# Tuning a minibinder against a response regulator domain

The target is a response regulatory domain-containing protein from Alphaproteobacteria, and its partner here is a helical minibinder of 90 residues.

Target sequence: MGQSKPIGSNTILIVEGEALVRFDMTAFFEERDWRVFEAEDADQAIEVLDQRTDIRVVLIDATVSGRMDGLKLAHYVRERFPPTLLFIVSGQAPVPQEALPQRATFLPKPFDLHRVMRQIEQSPVTP

Starting binder: SKAEELELQRKYVRIFLADPENAKAWRELAGEEDEEEAKEKLLKVLEEFADKNGFSDEERSATIKGFLKAFKKEHKRRKKRREKARKKKQ

Folding the sequences together gives this model.
Amino acid sequence: MGQSKPIGSNTILIVEGEALVRFDMTAFFEERDWRVFEAEDADQAIEVLDQRTDIRVVLIDATVSGRMDGLKLAHYVRERFPPTLLFIVSGQAPVPQEALPQRATFLPKPFDLHRVMRQIEQSPVTP
Amino acid sequence: SKAEELELQRKYVRIFLADPENAKAWRELAGEEDEEEAKEKLLKVLEEFADKNGFSDEERSATIKGFLKAFKKEHKRRKKRREKARKKKQ
Repeated sequence: MGQSKPIGSNTILIVEGEALVRFDMTAFFEERDWRVFEAEDADQAIEVLDQRTDIRVVLIDATVSGRMDGLKLAHYVRERFPPTLLFIVSGQAPVPQEALPQRATFLPKPFDLHRVMRQIEQSPVTP
Repeated sequence: SKAEELELQRKYVRIFLADPENAKAWRELAGEEDEEEAKEKLLKVLEEFADKNGFSDEERSATIKGFLKAFKKEHKRRKKRREKARKKKQ
């Protein structure tokens, strides 16, 4: 395949407090030609989001940064960036559906990044 | 192969972090400003981890290579954030 992807269409923000896990997730997407931004917590994530308009996917691991901080960030993303694909990962008990923002995908740990990629590929890119 | 190295890295990241003492050690070392001192301490932690788990020579080499790469990247990232924070105070 000699076709290159547009830079802004394959951009993900990974919010993960554990550096080794964040490294593994980043490597997965970079290996597939995604532009990856990283954040350790909600404050860093908001810094990235406020400076950019081209983030297609946000993946939030709420386990390390606390369930409240991760859920608050997820609602911020949904409200401020409605077309963004939003994934929330946790190893704790399932989050009640009414606590999740609209059109968010919840993934319990352990989860498969290939499943995340498949869902991304099934979602149309909206201008 | 590269694919085999990535699979070993993923496996050992999970096993390493399953022990809370290892997770604590990583976080403390990744935050230290003296990169060379932290790297030396990290190597000792990784050698003990490999010994405890009975790693083959290949498993040991792959673990050290992958964790050092992750450590170097994280240390560089934190250094950039410390420099940004220092400039805001000026």

The site centers on a target helix that presents nonpolar A19, L20 and F23, bordered by acidic residues including E18, D24, E30, E31 and E38. All structures and binding changes described here are computational predictions, not experimental observations.

Each variant is built on the best design so far, called the reference, and compared with it.

## The patch around target L20

Problem: Binder W26, on helix 2, rests against target A19 and L20. Does W26F reduce affinity?

Solution: No, predicted affinity increases, and this variant becomes the reference. F26 touches the same residues, while binder R77 stops leaning on target E40. The smaller ring may fit more comfortably, though the contacts do not explain the gain.

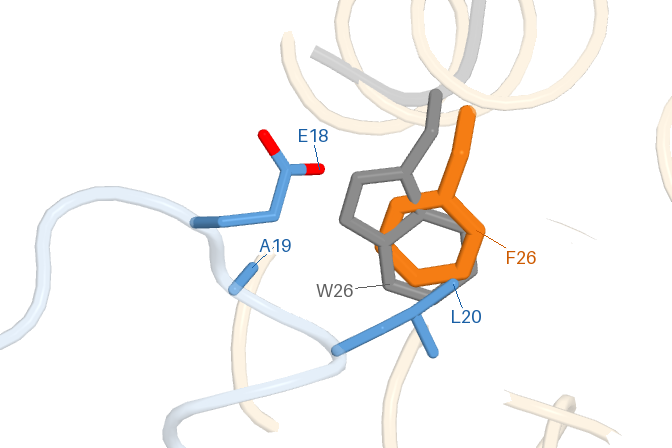
W26F beside target E18, A19 and L20, with the old side chain gray, the new one orange and target residues blue. The close-ups each come from a single predicted structure, whose polar contacts are dashed; the discussion ignores those that don't recur across predictions.

Problem: Binder L17, on helix 1, also touches target L20. Would L17Y hurt binding?

Solution: Yes, it is predicted to hurt, so L17 stays. Tyrosine reaches target E18, L20 and V21 and hydrogen-bonds to the L20 backbone. Accommodating its bulky, polar-tipped ring may cost more than those contacts return.

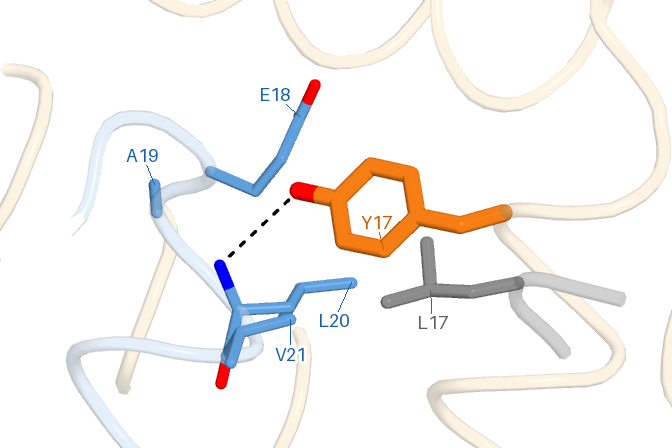
L17Y with target E18, A19, L20 and V21.

## The central helix and its acidic border

Problem: Binder V13, on helix 1, contacts target L20. K73, on helix 4, lies against target F23 and forms a salt bridge with E38. What happens if V13A/K73E is introduced?

Solution: Binding would probably weaken greatly, and the reference stands. The binder can no longer be placed reliably on the target. Lost nonpolar contact and repulsion from E38 are both plausible causes.

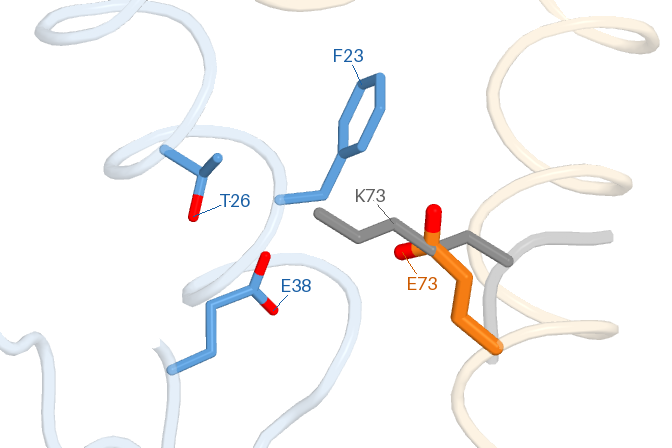
K73E near target F23, T26 and E38.

Problem: On binder helix 4, K69 leans on target F23, while R81 only grazes target E40 and Q44. Is K69M/R81L better, worse or the same as the reference?

Solution: About the same in the predictions, so it is not adopted. M69 just brushes F23, L81 remains as peripheral as R81, and binder R77 settles against E40. Neither removed charge appears essential.

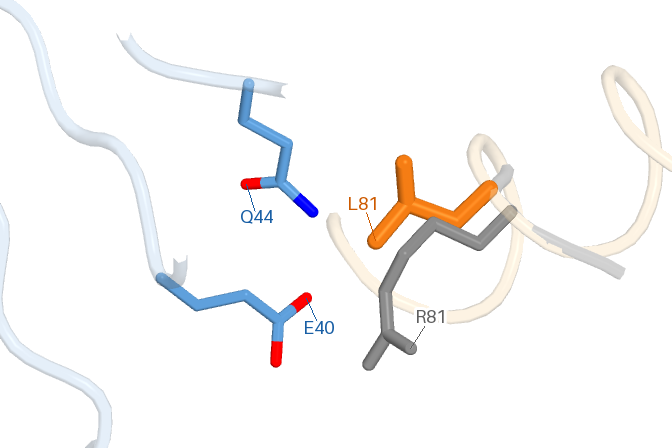
R81L beside target E40 and Q44.

Problem: On binder helix 1, R10 lies against target D24 and pairs with its charge, while F16 touches target L20. What is the verdict on R10E/F16L?

Solution: Unfavorable: much weaker predicted binding, and the pair is dropped. No dependable bound arrangement emerges. Facing D24 with another acid is a likely problem, but the lost ring at 16 could contribute.

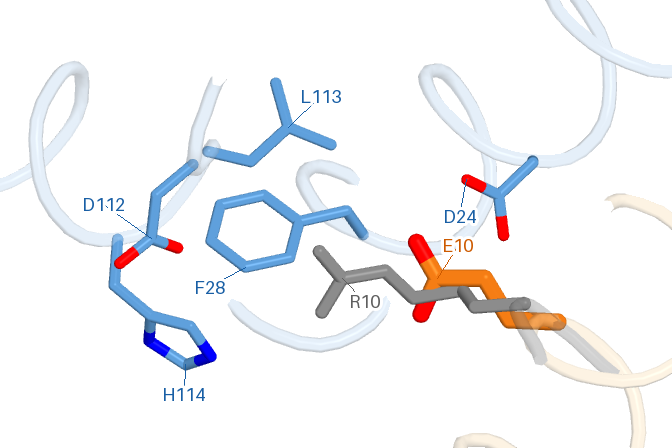
R10E, with the variant overlaid on the earlier design's pose, near target D24, F28 and D112 to H114.

## Nonpolar contacts across the binder's helices

Problem: Binder F26 covers target A19 and L20. Does F26I reduce affinity?

Solution: Yes, computed affinity falls sharply, so F26 stays. The binder's placement becomes uncertain. Since isoleucine is also hydrophobic, shape probably matters: a branched chain seems a poor substitute for a flat ring.

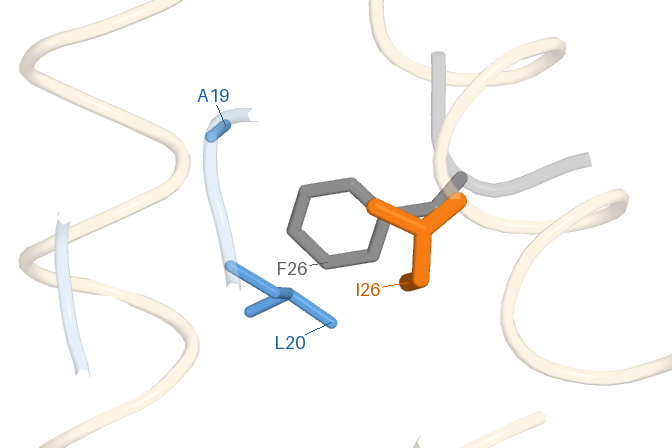
F26I beside target A19 and L20.

Problem: Binder F16 and, from helix 4, F67 both meet target L20, while R81 skims target E40 and Q44. Would F16R/F67A/R81Y hurt binding?

Solution: Yes, it is expected to hurt, and the reference holds. R16 and A67 make no lasting target contact, and binder L6 leaves target E31. Y81 rests on Q44, and binder R10 and R14 gain salt bridges to target E31 and D24, respectively. These additions apparently cannot repay the lost cover around L20.

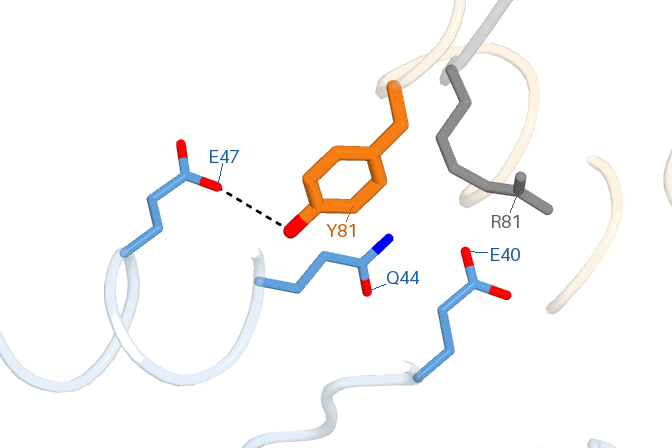
R81Y with target E40, Q44 and E47.

Problem: Binder L17 and F67 each touch target L20. Suppose they trade side chains, as L17F/F67L. What happens to binding?

Solution: It would probably weaken a great deal, so the swap is set aside. F17 still reaches L20, but L67 has no stable partner and the binder shifts. Its V13 and F16 leave L20, and its E7 approaches the like-charged target E31. Extra bulk at 17 may displace helix 1, although this pair cannot establish that.

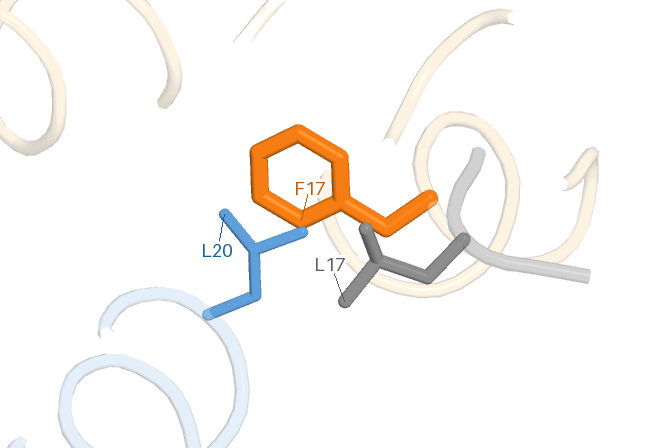
L17F beside target L20, with the old binder overlaid on the new pose.

Problem: Binder Q9, on helix 1, lightly touches target F23 and D24. F67 meets target L20, and K73 engages target F23 and E38. Is Q9L/F67V/K73N better, worse or the same?

Solution: Worse, by prediction, leaving the reference unchanged. None of the new side chains holds a target contact. The shorter residues at 67 and 73 probably fall short of the nonpolar patch, and neutral asparagine cannot form the salt bridge.

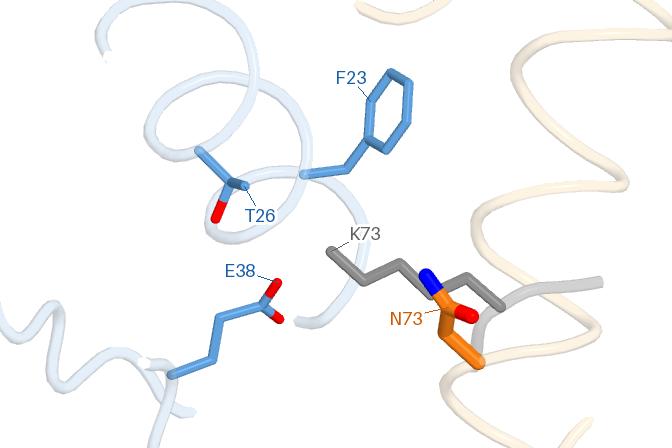
K73N near target F23, T26 and E38.

Problem: Binder R10 forms a salt bridge with target D24, and F67 sits against target L20. What is the verdict on R10L/F67V?

Solution: Unfavorable: modelled binding is far weaker, and neither replacement is kept. L10 touches target A27 instead, V67 loses hold, and binder V13 moves from L20 to F23. Binder R14 takes up a bridge to D24, but that seemingly cannot offset losing R10 and loosening the grip on L20.

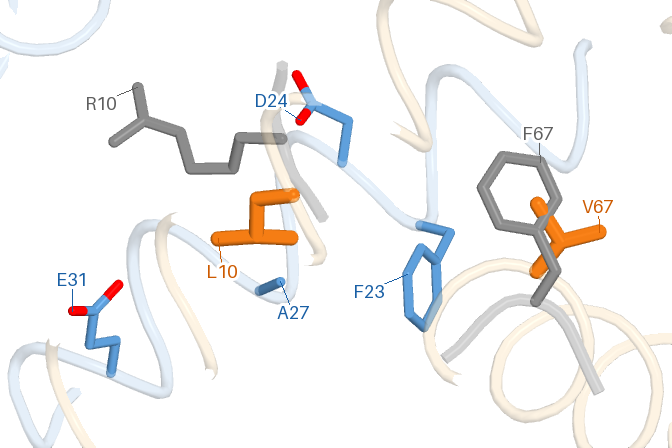
R10L/F67V, with the old binder overlaid on the new pose, near target F23, D24, A27 and E31.

## Helix 4 and the edges of the site

Problem: Binder R27, on helix 2, pairs with target E18. K73 contacts target F23 and bridges to E38, while R81 grazes target E40 and Q44. Does R27E/K73R/R81L reduce affinity?

Solution: No, predicted affinity rises, and all three replacements enter the reference. R73 keeps lysine's contacts and adds a salt bridge to target E30. E27 hydrogen-bonds to the target A19 backbone despite sitting near acidic E18, and L81 remains marginal. The new polar contacts may outweigh the repulsion, but no single replacement can claim the gain.

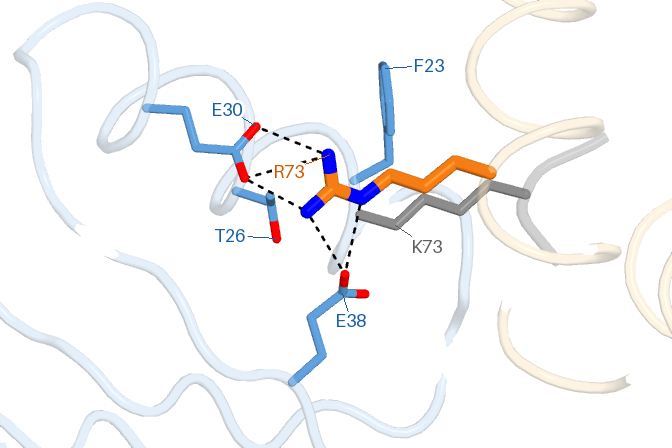
K73R with target F23, T26, E30 and E38.

Problem: Binder A3, on helix 1, brushes target E31. On helix 4, A70 nestles against target F23 and K84 bridges to target E47. Would A3N/A70F/K84Y hurt binding?

Solution: Yes, it is predicted to hurt badly, and the variant is discarded. With no trustworthy placement, there are no new contacts to read. Crowding against F23 and losing the E47 bridge are both candidate causes.

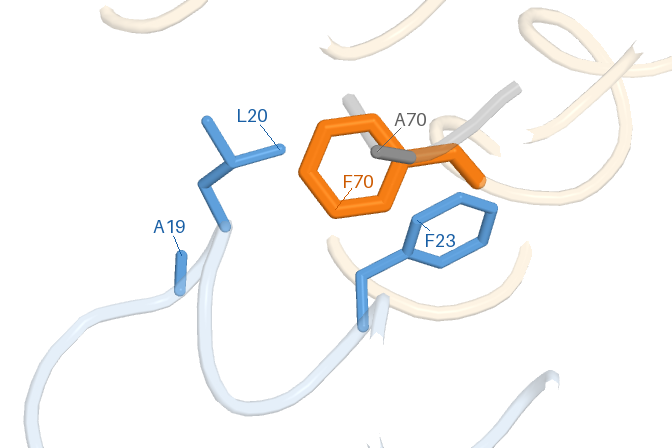
A70F near target A19, L20 and F23.

Problem: Binder L17 touches target L20, and A23, on helix 2, skims target E18. R73 engages target F23, E30 and E38. What would L17A/A23S/R73K do?

Solution: Binding would probably weaken, so the reference remains. Each new residue keeps its predecessor's partners, including the salt bridges at 73. Binder Q9 loses target F23 while R14 gains target D24, so the contacts offer no clear explanation.

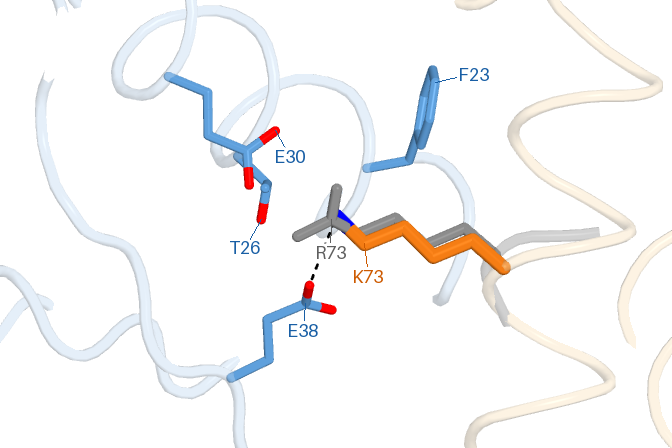
R73K with target F23, T26, E30 and E38.

## The space around target L20 and F23

Problem: In the current reference, binder L17 touches target L20, while F67 has no consistent target contact. Is L17G/F67L better, worse or the same?

Solution: Better in the predictions, and it becomes the reference. G17 only grazes L20, but L67 now rests against it. Binder E7 gains a salt bridge to target R32, though it also nears E31, and R10 hydrogen-bonds to the target D24 backbone. F67L fares poorly alongside F17 in an earlier reference, suggesting that its value depends on the room left at 17.

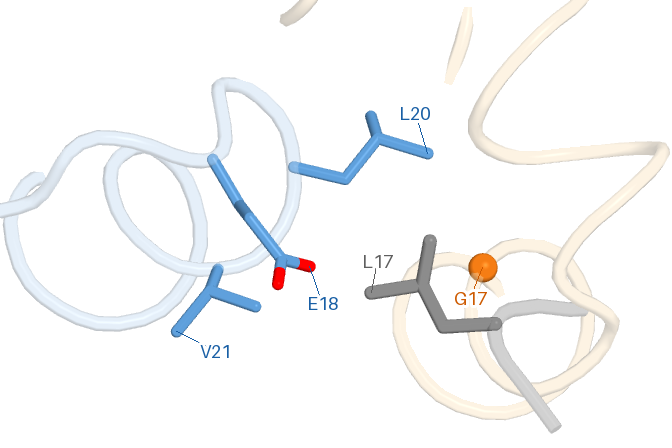
L17G beside target E18, L20 and V21.

Problem: Binder R73 now lies along target F23, T26 and E38, with salt bridges to E30 and E38. L81 touches target Q44. What is the verdict on R73T/L81S?

Solution: Unfavorable: much weaker computed binding, so R73 and L81 stay. T73 hardly reaches F23, and S81 has no steady partner. Losing arginine's reach and charge is the likelier cause, though the pair does not isolate it.

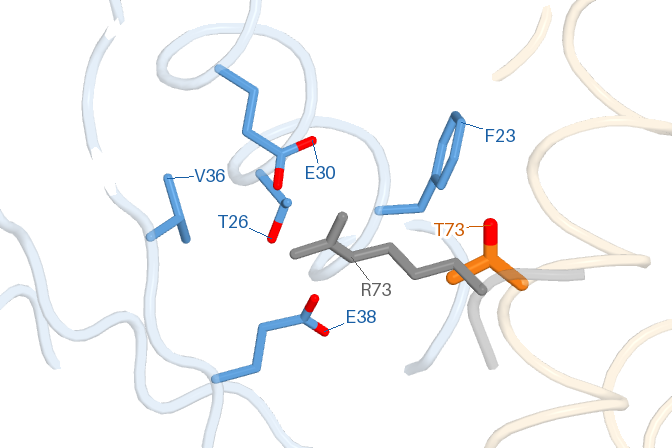
R73T near target F23, T26, E30, V36 and E38.

Problem: Binder F26 still sits against target A19 and L20. Does F26H reduce affinity?

Solution: No, predicted affinity seems steady, and F26 is retained. H26 keeps L20 but loses A19, and binder E27 loses its backbone hydrogen bond. A compact, flat ring seems sufficient here, even a more polar one.

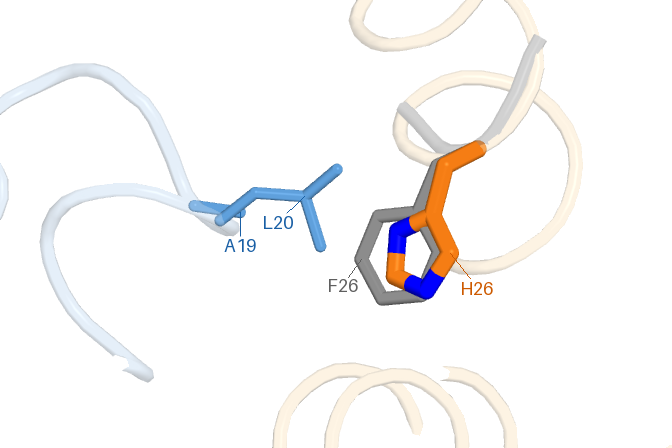
F26H beside target A19 and L20.

Problem: Would F26R, which puts a positive side chain in place of that ring against target A19 and L20, hurt binding?

Solution: Yes, it is predicted to hurt severely, and F26 stays. R26 touches L20 and bridges to target E18, while binder F71 and K88 gain contacts with target L20 and E47. The A19 contacts vanish, but they also do with histidine. More plausibly, a flexible, charged chain is costly to bury where a ring fits.

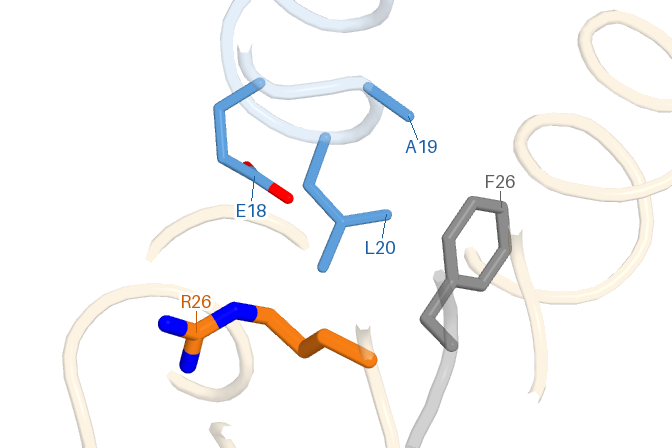
F26R with target E18, A19 and L20.

Problem: Binder A70 sits close against target F23. Suppose A70W is introduced. What happens to binding?

Solution: It would probably weaken sharply, so alanine remains. W70 spreads over target F23, T26 and A27, but binder V13 and L67 lose target L20, and E7 loses its bridge to target R32. The large ring likely props the interface open.

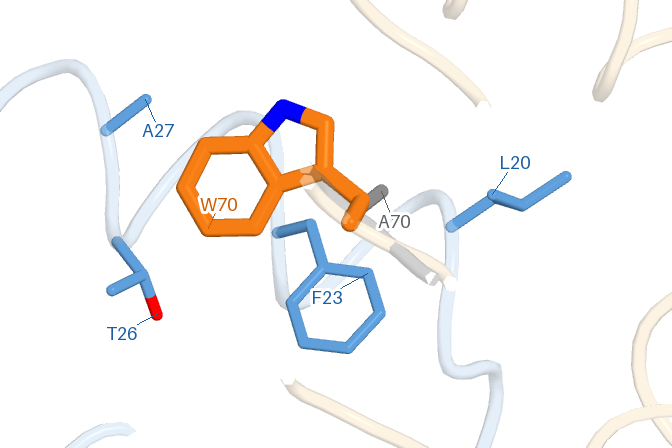
A70W near target L20, F23, T26 and A27.

## The whole interface

The best design overall carries L17G/W26F/R27E/F67L/K73R/R81L. It is predicted to bind far better than the start, with a confidently modelled interface.

Final binder: SKAEELELQRKYVRIFGADPENAKAFEELAGEEDEEEAKEKLLKVLEEFADKNGFSDEERSATIKGLLKAFKREHKRRKKLREKARKKKQ

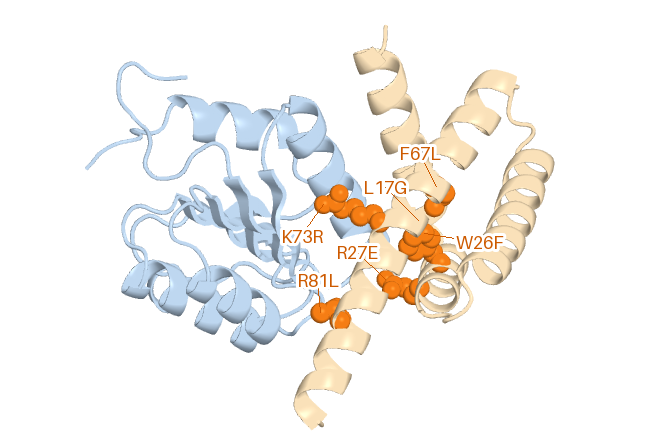
The final complex, with the target pale blue, the binder pale orange and side chains that differ from the start as orange spheres.

The predictions favor a close nonpolar fit around target L20, supplied by binder V13, F16, F26 and L67. Position 26 prefers a compact ring, either phenylalanine or histidine, and leucine at 67 does well when paired with glycine at 17. Against target F23, binder position 70 is best left small.

Around that core, they favor long, positive binder side chains facing target acids: R10 and R14 at D24, R73 at E30 and E38, R77 at E40 and K84 at E47. Support for these comes from modelled contacts and combined replacements, so their individual worth is uncertain. The rule has exceptions, since binder E27 is tolerated near target E18 and position 81 appears not to need a charge.

The predictions argue against large rings at 17 or 70, isoleucine or arginine at 26, and acidic or shorter neutral residues at 10 or 73. They also warn against gaining extra contacts at the expense of the fit around target L20.